Designing a minibinder against an ABM domain-containing protein

The target is an ABM domain-containing protein from Bacillales.

Target sequence: MSSYVFMALYRPKEGKAEELKRVLEDHVPRLREEGLITSRDTLKLQAADGTLIEIAEWKSKEAMEKAHVTPSIQEIWDRISELAELTNLSSLEEADAMFPNFKPF

Starting binder sequence: SELERRFQAKVRAALAQRAERLAELKAKGLDTPFMLNAAYGEAEGKIPGAKRRYLKLKRLKDEEGIDVSNLS

A model of the two together, with the target as the first chain:
Amino acid sequence: MSSYVFMALYRPKEGKAEELKRVLEDHVPRLREEGLITSRDTLKLQAADGTLIEIAEWKSKEAMEKAHVTPSIQEIWDRISELAELTNLSSLEEADAMFPNFKPF
Amino acid sequence: SELERRFQAKVRAALAQRAERLAELKAKGLDTPFMLNAAYGEAEGKIPGAKRRYLKLKRLKDEEGIDVSNLS
């Protein structure tokens, strides 16, 4: 089974950036605890507009699909949805940069 | 203008794609808060990039005199 890397982008709702960062501290560890992502190091990046970015590696497509029906993952995803709007790379000004820079979080 | 029409066409396409995705989620019983959030974000996330492209091409045309008719 081949692995693949995902990138998830979270735009914090007004006033929710710090709370969102705290929730995201648990997201990757929970994915690992459930055996859904590989041991590859993950990245947590902040864009200039405050959008938070997670980069991690699903073990397989089946692992990604399993996440959607795993209660402990659903719980944290619901919490994320209360605090953030999901978005994509094209929403960022960095998408137009030759050498985009991000801050870690 | 032609550049503005191109931008508006991209906005309409993104909203049409959103409508299709929302219908698909509902049909599959997967219209959870997280998945709805993702569907809206996918569609709406394209608009800022399309707008930046539109403004970039307009600047190249108006300020630098570059023929942008063959750029997408």

All structures and binding outcomes here are computed predictions, and none has been measured in an experiment.

1. Q: Does R52H make the starting design a weaker binder? A: Yes, it is predicted to be far weaker. Binder R52, on the second helix, hydrogen-bonds to the backbone of target S90 and L92, rests against E93 and D96, and forms a salt bridge with D96. With histidine there, the binder cannot be placed on the target with confidence. Histidine is shorter and mostly uncharged, so it probably cannot keep this network. The starting design remains the running best.

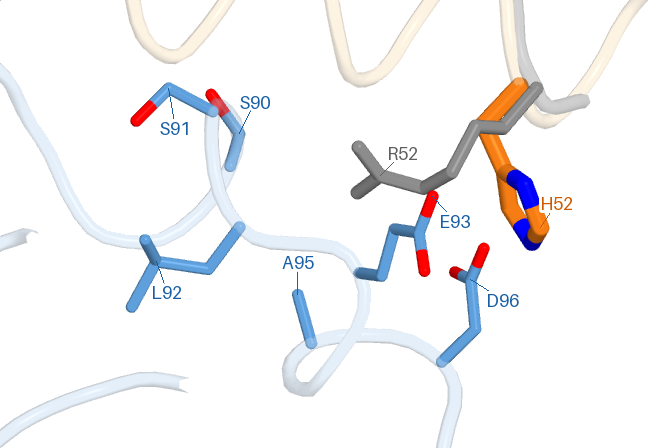
R52H overlaid on the earlier pose, with the old side chain gray, the new one orange and target residues, including S90, L92, E93 and D96, blue. Throughout, dashed lines are the polar contacts of just the one model drawn; a bond that most other predictions lack is treated as absent in the text.

2. Q: Does A27E/M35D/P48E leave binding better or worse than the running best? A: Better, by prediction. Binder E48 lies against target S91, as the proline did, and adds a salt bridge to target R11. Binder D35 only grazes target H68, where methionine packed, and position 27 on the first helix has no lasting contact before or after. Elsewhere, binder G45 loses a backbone hydrogen bond to target S91, and binder E44 comes near the like charge of target E85. The salt bridge or the removal of proline from a helix may help, but no substitution is isolated here. All three are carried forward.

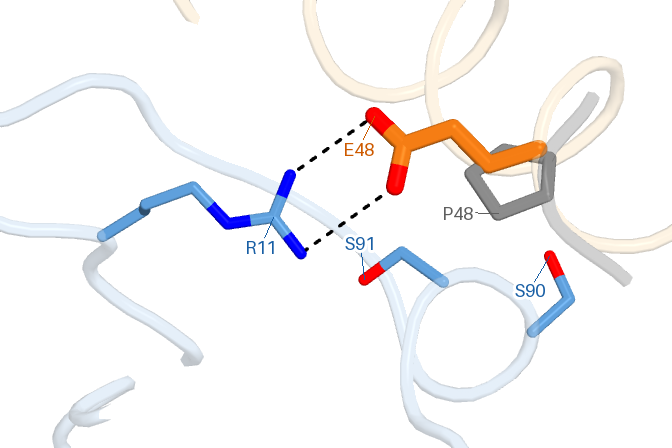
P48E with target R11, S90 and S91.

3. Q: Does the G49F variant hold on to the target more tightly? A: Seemingly not; its predicted grip loosens greatly. Binder G49, on the second helix, just brushes target S90. Phenylalanine packs against that serine, but binder N37 loses its hydrogen bond to target S81, and binder E48 comes away from target S91. The large nonpolar ring may shift how the helix sits, gaining one contact at the expense of others. The glycine stays.

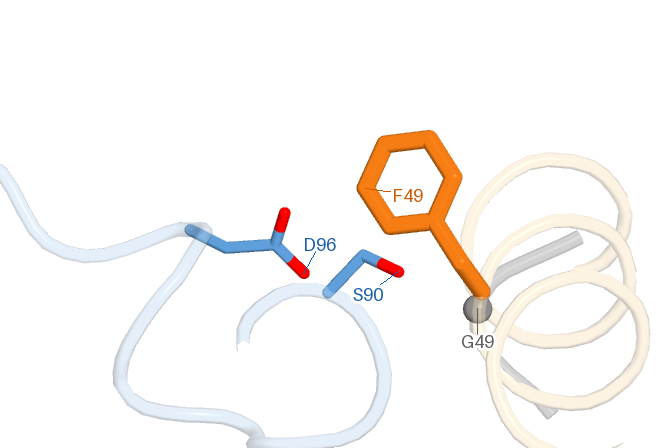
G49F with target S90 and D96.

4. Q: If D31E/T32S/F34Y/G49H went into the binder, would the complex be more or less stable? A: About equally stable, as modelled. Binder loop positions 31 and 32 have no lasting target contact in either form. On the second helix, Y34 rests on target W77 and L86 as F34 did, without the backbone hydrogen bond to target S81. Binder H49 packs against target S90 and hydrogen-bonds to its backbone, while binder G45 loses its bond to S90 and binder E48 its packing on target S91. Position 49 can therefore accept a ring in this company, perhaps because histidine offers a hydrogen bond that phenylalanine cannot. Nothing is carried forward.

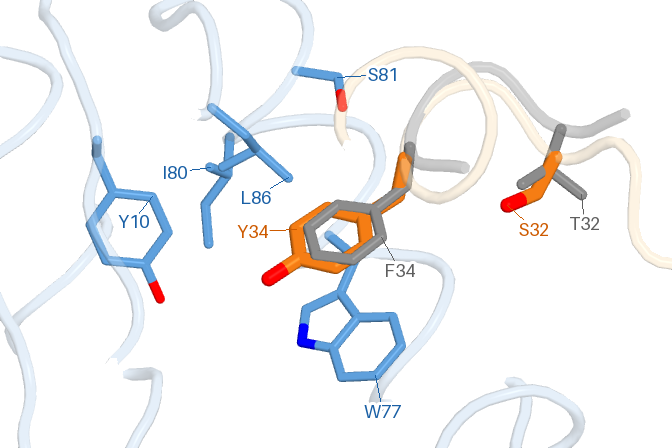
F34Y and T32S with target W77, I80, S81 and L86.

5. Q: Might F34Y/A38I/E48P make this a weaker binder? A: Yes, a much weaker one in the prediction. In the running best, binder F34 lies on target W77 and L86, binder A38 grazes L86, and binder E48 pairs with target R11. The variant has no reliable bound arrangement. Y34 and P48 have each appeared in designs that dock, so crowding by the branched isoleucine is one plausible cause, though the combination could be responsible. The set is dropped.

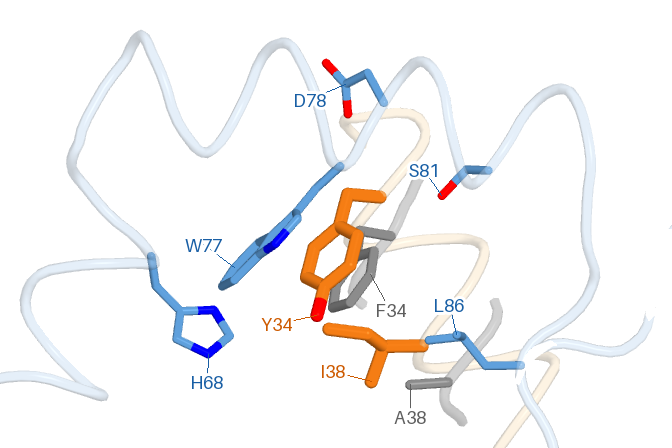
F34Y and A38I with target H68, W77, S81 and L86.

6. Q: Is binding better or worse with P33I/F34M/D35R/N37G? A: Far worse, by prediction. These positions cluster early in the second helix. Binder N37 hydrogen-bonds to target S81 and to the backbone of A84 and L86, binder F34 covers target W77 and L86, and binder P33 and D35 make only glancing contacts. No trustworthy complex emerges for the variant. Glycine cannot supply the side-chain bonds of asparagine, a likely cost that cannot be separated from the other substitutions. The running best stands.

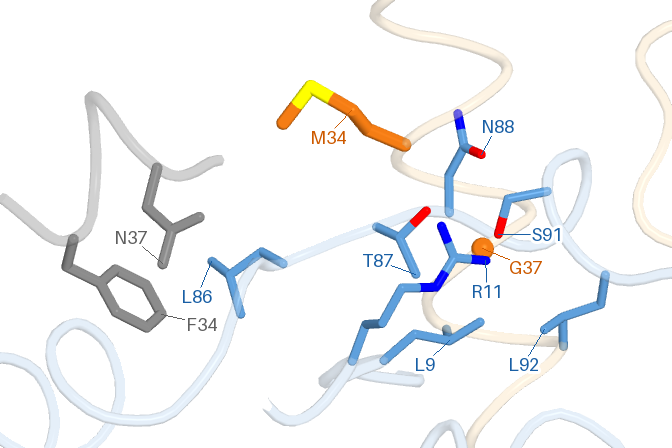
N37G and F34M overlaid on the earlier pose, with target residues including L86, T87 and N88.

7. Q: Does the E48V variant grip the target more tightly? A: Seemingly not; its modelled grip stays similar. Valine keeps the packing of binder position 48 against target S91 but gives up the salt bridge to target R11. That bridge apparently adds little on balance, as is common for charge pairs exposed to water. E48 is retained.

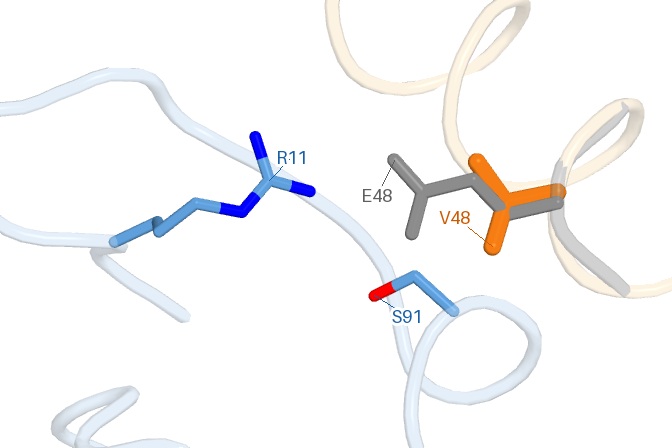
E48V with target R11 and S91.

8. Q: Would D35K/K46R/E48S/R52N make the complex more or less stable? A: Much less stable, as computed. Binder N52 merely brushes target S91, whereas arginine bonded to the backbone of target S90, S91 and L92 and paired with D96. Binder S48 keeps contact with target S91 but not R11, and binder R46 stays as peripheral as the lysine. Binder K35 now packs against target H68 and binder K56 pairs with target D96, without rescuing the result. Given trial 1, losing R52 is the likeliest cause. None of these is kept.

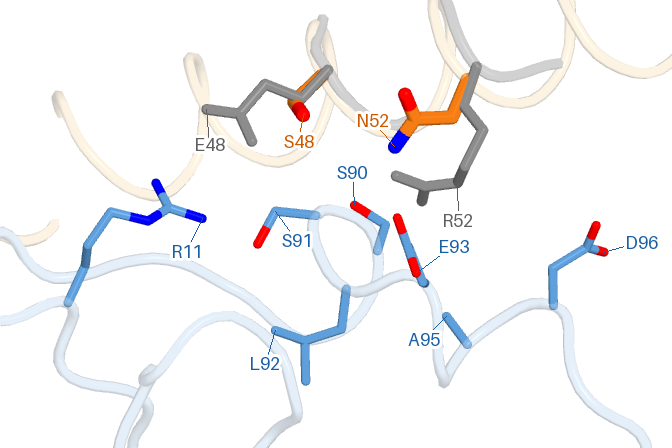
R52N and E48S with target R11, S90, S91, L92 and D96.

9. Q: Does P33N/D35Y/N37L/G41E weaken the binder? A: Yes, predicted binding is far weaker. The variant has no dependable placement, so only the old contacts offer clues. Leucine cannot reproduce the hydrogen bonds from binder N37 to target S81, A84 and L86. Binder G41 lies just beside target L86, T87 and N88, where a glutamate may not fit. The substitutions at binder positions 33 and 35 could also contribute, and all are discarded.

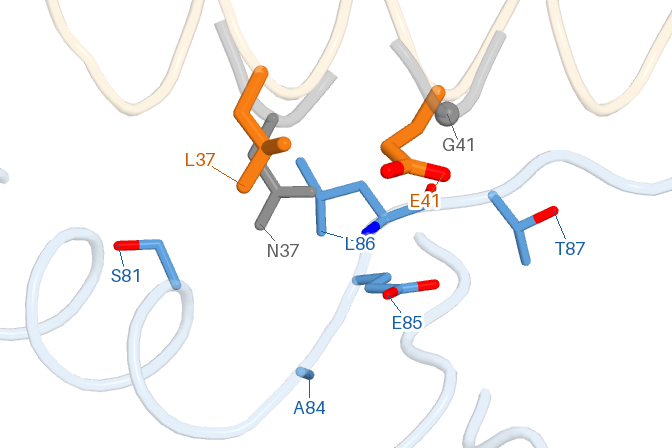
N37L and G41E with target S81, A84, E85, L86 and T87.

10. Q: Does E48M leave binding better or worse than the running best? A: Neither; predicted binding looks about equal. Like valine, methionine at binder position 48 lies against target S91 and cannot form the salt bridge with target R11. Side chains of different shape and charge fare alike here, which suggests a tolerant position. E48 again stays.

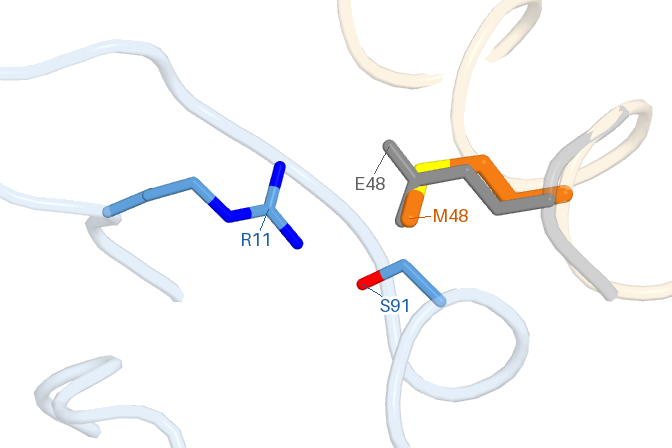
E48M with target R11 and S91.

11. Q: Does the P33K/G45Y/R52K variant hold the target more tightly? A: Seemingly not; its computed grip loosens sharply. Binder G45 sits close enough to target S90 to make a backbone hydrogen bond, so tyrosine may crowd that spot. Lysine keeps the charge of binder R52 but lacks the broad guanidinium group that can bond to several target backbone atoms at once. Binder P33 had only slight contact with target D78 and S81. The variant does not dock convincingly, and the blame cannot be divided. The running best is unchanged.

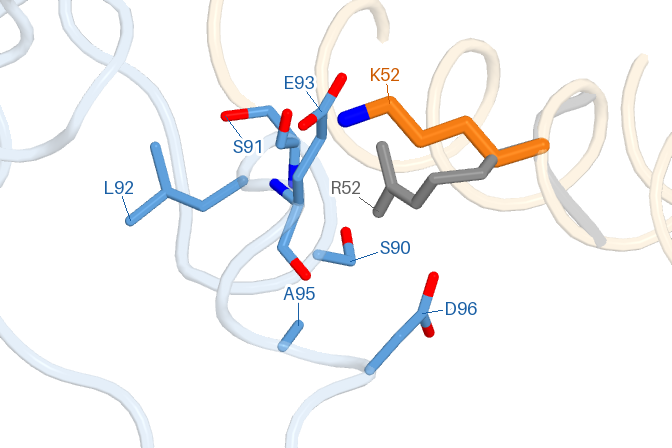
R52K overlaid on the earlier pose, with target S90, S91, L92, E93 and D96.

12. Q: If D35M went into the binder, would the complex be more or less stable? A: More stable, by prediction. Binder D35 hardly reaches target H68, while methionine packs against it. A long, flexible, nonpolar side chain probably covers the histidine ring better than a short charged one. This restores the starting residue, suggesting that trial 2 gained in spite of M35D. M35 is carried forward alongside E27 and E48.

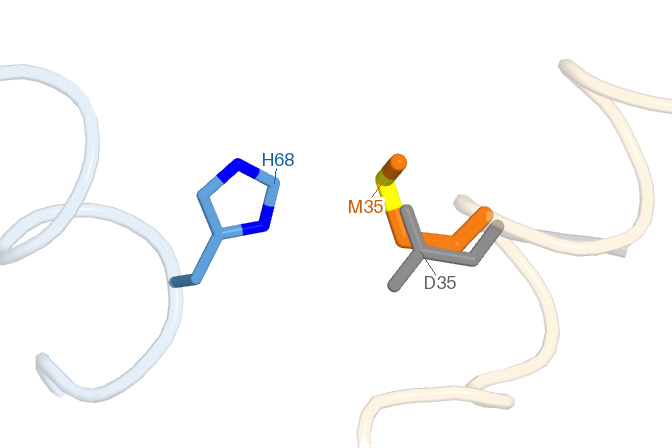
D35M with target H68.

13. Q: Might F34I/E42A/E44K/K46Q make this a weaker binder? A: Not weaker; it is predicted to be stronger, in fact. Along the second helix, binder I34 keeps the packing on target W77 and L86 and also reaches I80. Binder K44 forms a salt bridge with target E85, where glutamate had no lasting contact. Binder A42 retains the backbone hydrogen bond to target N88, while binder Q46 loses the one to target S90.

Nearby, binder L30 settles on target H68, binder A38 on target L86, and the backbone of binder P33 bonds to target S81, although binder E48 leaves target S91. A closer nonpolar fit and complementary charge are both plausible reasons, but neither is tested alone. All four substitutions join the running best.

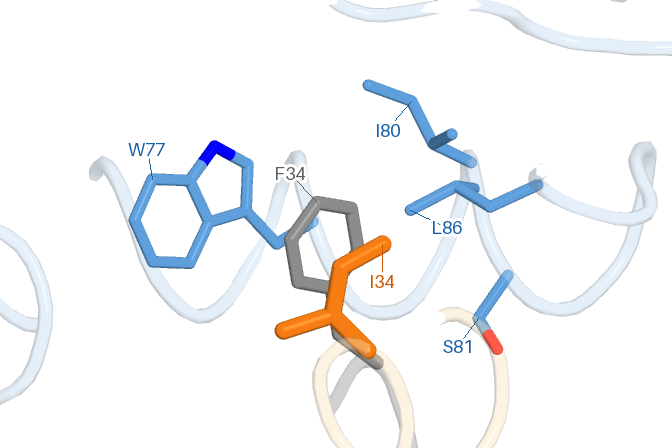
F34I with target W77, I80, S81 and L86.

14. Q: Is binding better or worse with A38M/G45L/E48W/G49T? A: Far worse, as modelled. Every substitution enlarges a second-helix residue: binder A38 rests on target L86, binder G45 and G49 lie by target S90, and binder E48 pairs with target R11. The variant finds no reliable position on the target. The added bulk probably holds the helix away, though which residue matters most is unknown. The set is dropped.

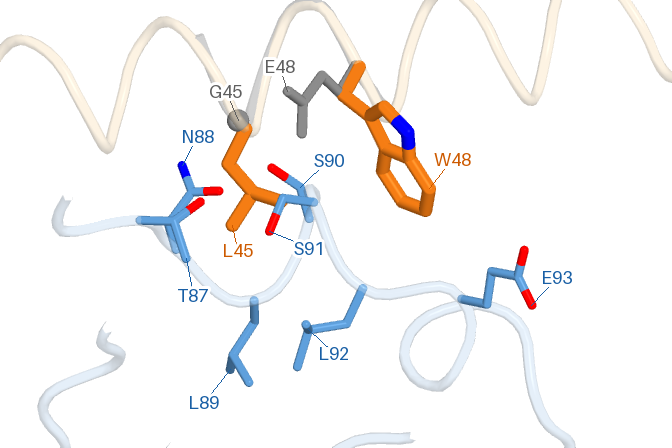
G45L and E48W overlaid on the earlier pose, with target T87 through E93.

15. Q: Does the G45T/Q46A/E48D variant hold on more tightly? A: Seemingly not; its predicted grip is much looser. Binder T45 hydrogen-bonds to target T87 and lies against N88, replacing the bond from glycine to target S90. Binder A46 and D48 have no lasting contacts. Binder K44 loses target E85 and approaches the like charge of target R11, while binder A42 and R52 lose hydrogen bonds to target N88 and S91, respectively. Such scattered losses suggest a displaced helix, possibly pushed by the new side chain at position 45. Nothing is kept.

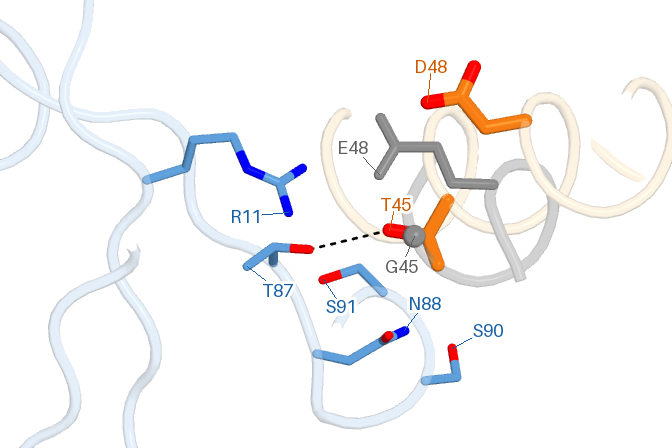
G45T and E48D with target R11, T87, N88, S90 and S91.

16. Q: Would I34S make the complex more or less stable? A: Far less stable, by prediction. Binder I34 nestles against target W77, I80 and L86, and with serine there no convincing complex is found. A small polar side chain presumably leaves this hydrophobic patch uncovered. Because the substitution stands alone, it points directly to the importance of position 34. I34 stays.

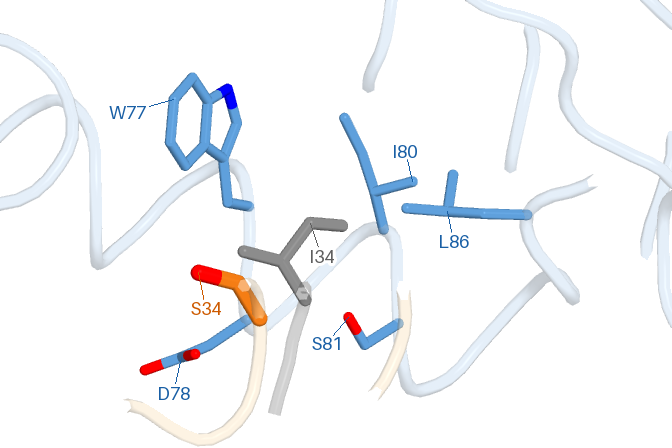
I34S with target W77, D78, I80, S81 and L86.

17. Q: Does P33L/N37E/K44Y make the binder weaker? A: Yes, it is expected to bind much more weakly. Before the change, binder P33 and N37 bond to target S81, N37 also bonds to the target backbone, and binder K44 pairs with target E85. Afterwards, the bound arrangement is uncertain. Glutamate lacks the hydrogen-bond donor of asparagine and would bring negative charge near target E85, just as tyrosine removes the positive partner. Either could hurt, as could P33L. The running best stands.

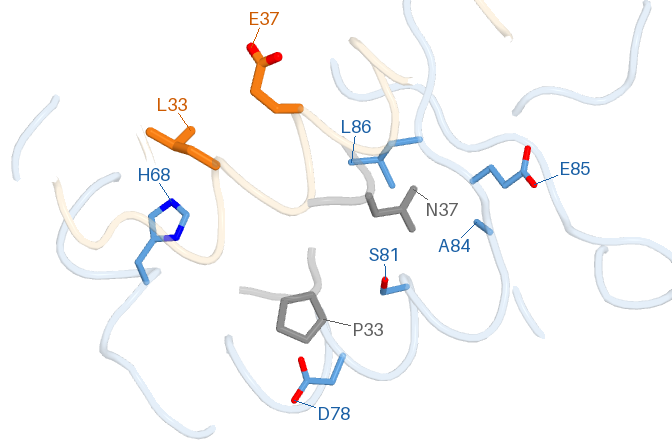
N37E and P33L overlaid on the earlier pose, with target D78, S81, A84, E85 and L86.

18. Q: Does A42N leave binding better or worse than the running best? A: Neither; computed binding looks about equal. Binder N42 keeps the backbone hydrogen bond to target N88 and adds one from its side chain, while binder R52 loses its bond to the backbone of target S91. The gain and loss may cancel, or both may be minor. A42 is retained.

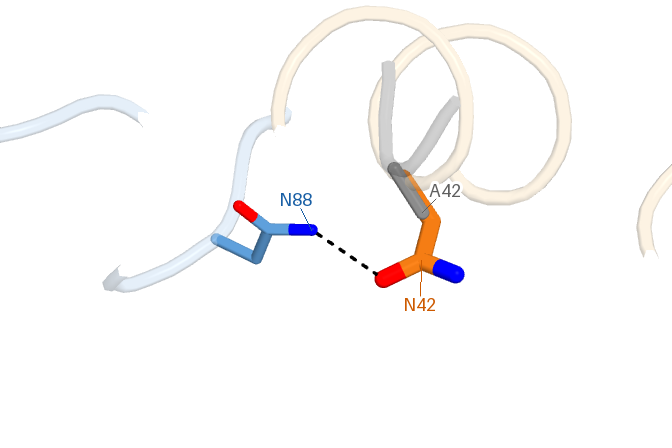
A42N with target N88.

19. Q: Does the P33Q/I34S/G41L/R52M variant hold the target more tightly? A: Seemingly not; its modelled grip loosens greatly. No dependable docking is found. I34S, already damaging alone, removes the side chain covering target W77, I80 and L86. Methionine can make neither the hydrogen bonds of binder R52 nor its salt bridge to target D96. Any further cost from replacing binder P33, by target S81, or binder G41, by target L86 and T87, cannot be separated out. The set is discarded.

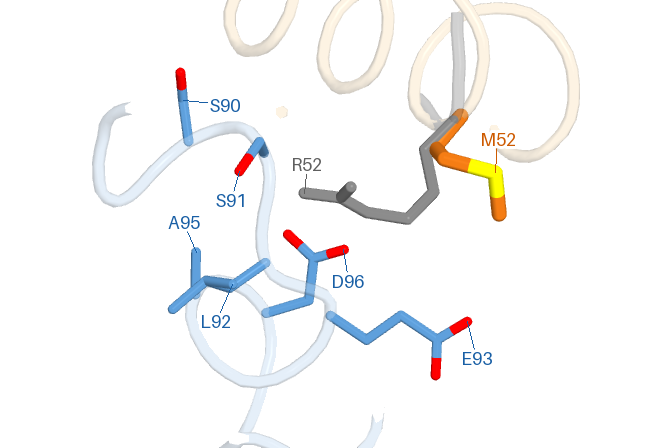
R52M overlaid on the earlier pose, with target S90, S91, L92, E93 and D96.

The overall best design comes from trial 13 and differs from the start by A27E/F34I/E42A/E44K/K46Q/P48E. It is predicted to bind far better than the starting design, with a confidently modelled interface.

Final binder sequence: SELERRFQAKVRAALAQRAERLAELKEKGLDTPIMLNAAYGAAKGQIEGAKRRYLKLKRLKDEEGIDVSNLS

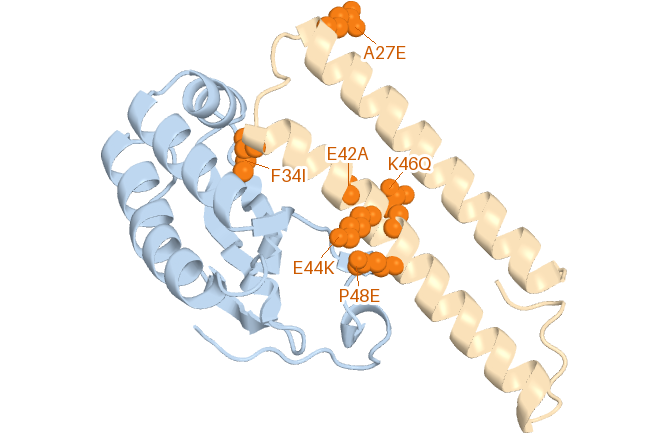
The whole final complex, with the target pale blue, the binder pale orange and side chains that differ from the start as orange spheres.

The predictions favor a binder whose second helix is held at two separate sites. At one, binder position 34 needs a sizeable hydrophobic side chain, such as isoleucine, on target W77, I80 and L86, and methionine is preferred to aspartate at binder position 35, against target H68. At the other, binder R52 bonds to the backbone of target S90 to L92 and pairs with D96. Between them, binder N37 appears to be a polar anchor to target S81, A84 and L86, though it is only ever replaced alongside other residues.

Where the helix runs close to the target, the predictions favor keeping binder A38, G41 and G45 small, again on evidence from combined substitutions. Binder K44 complements target E85 in the best design. Binder position 48 accepts glutamate, valine or methionine, and position 42 accepts alanine or asparagine.

The predictions argue against replacing binder R52 or N37, placing serine at position 34, or placing phenylalanine at position 49, although histidine is tolerated there in one combination. An added contact does not by itself improve predicted binding, especially when established contacts are lost along with it.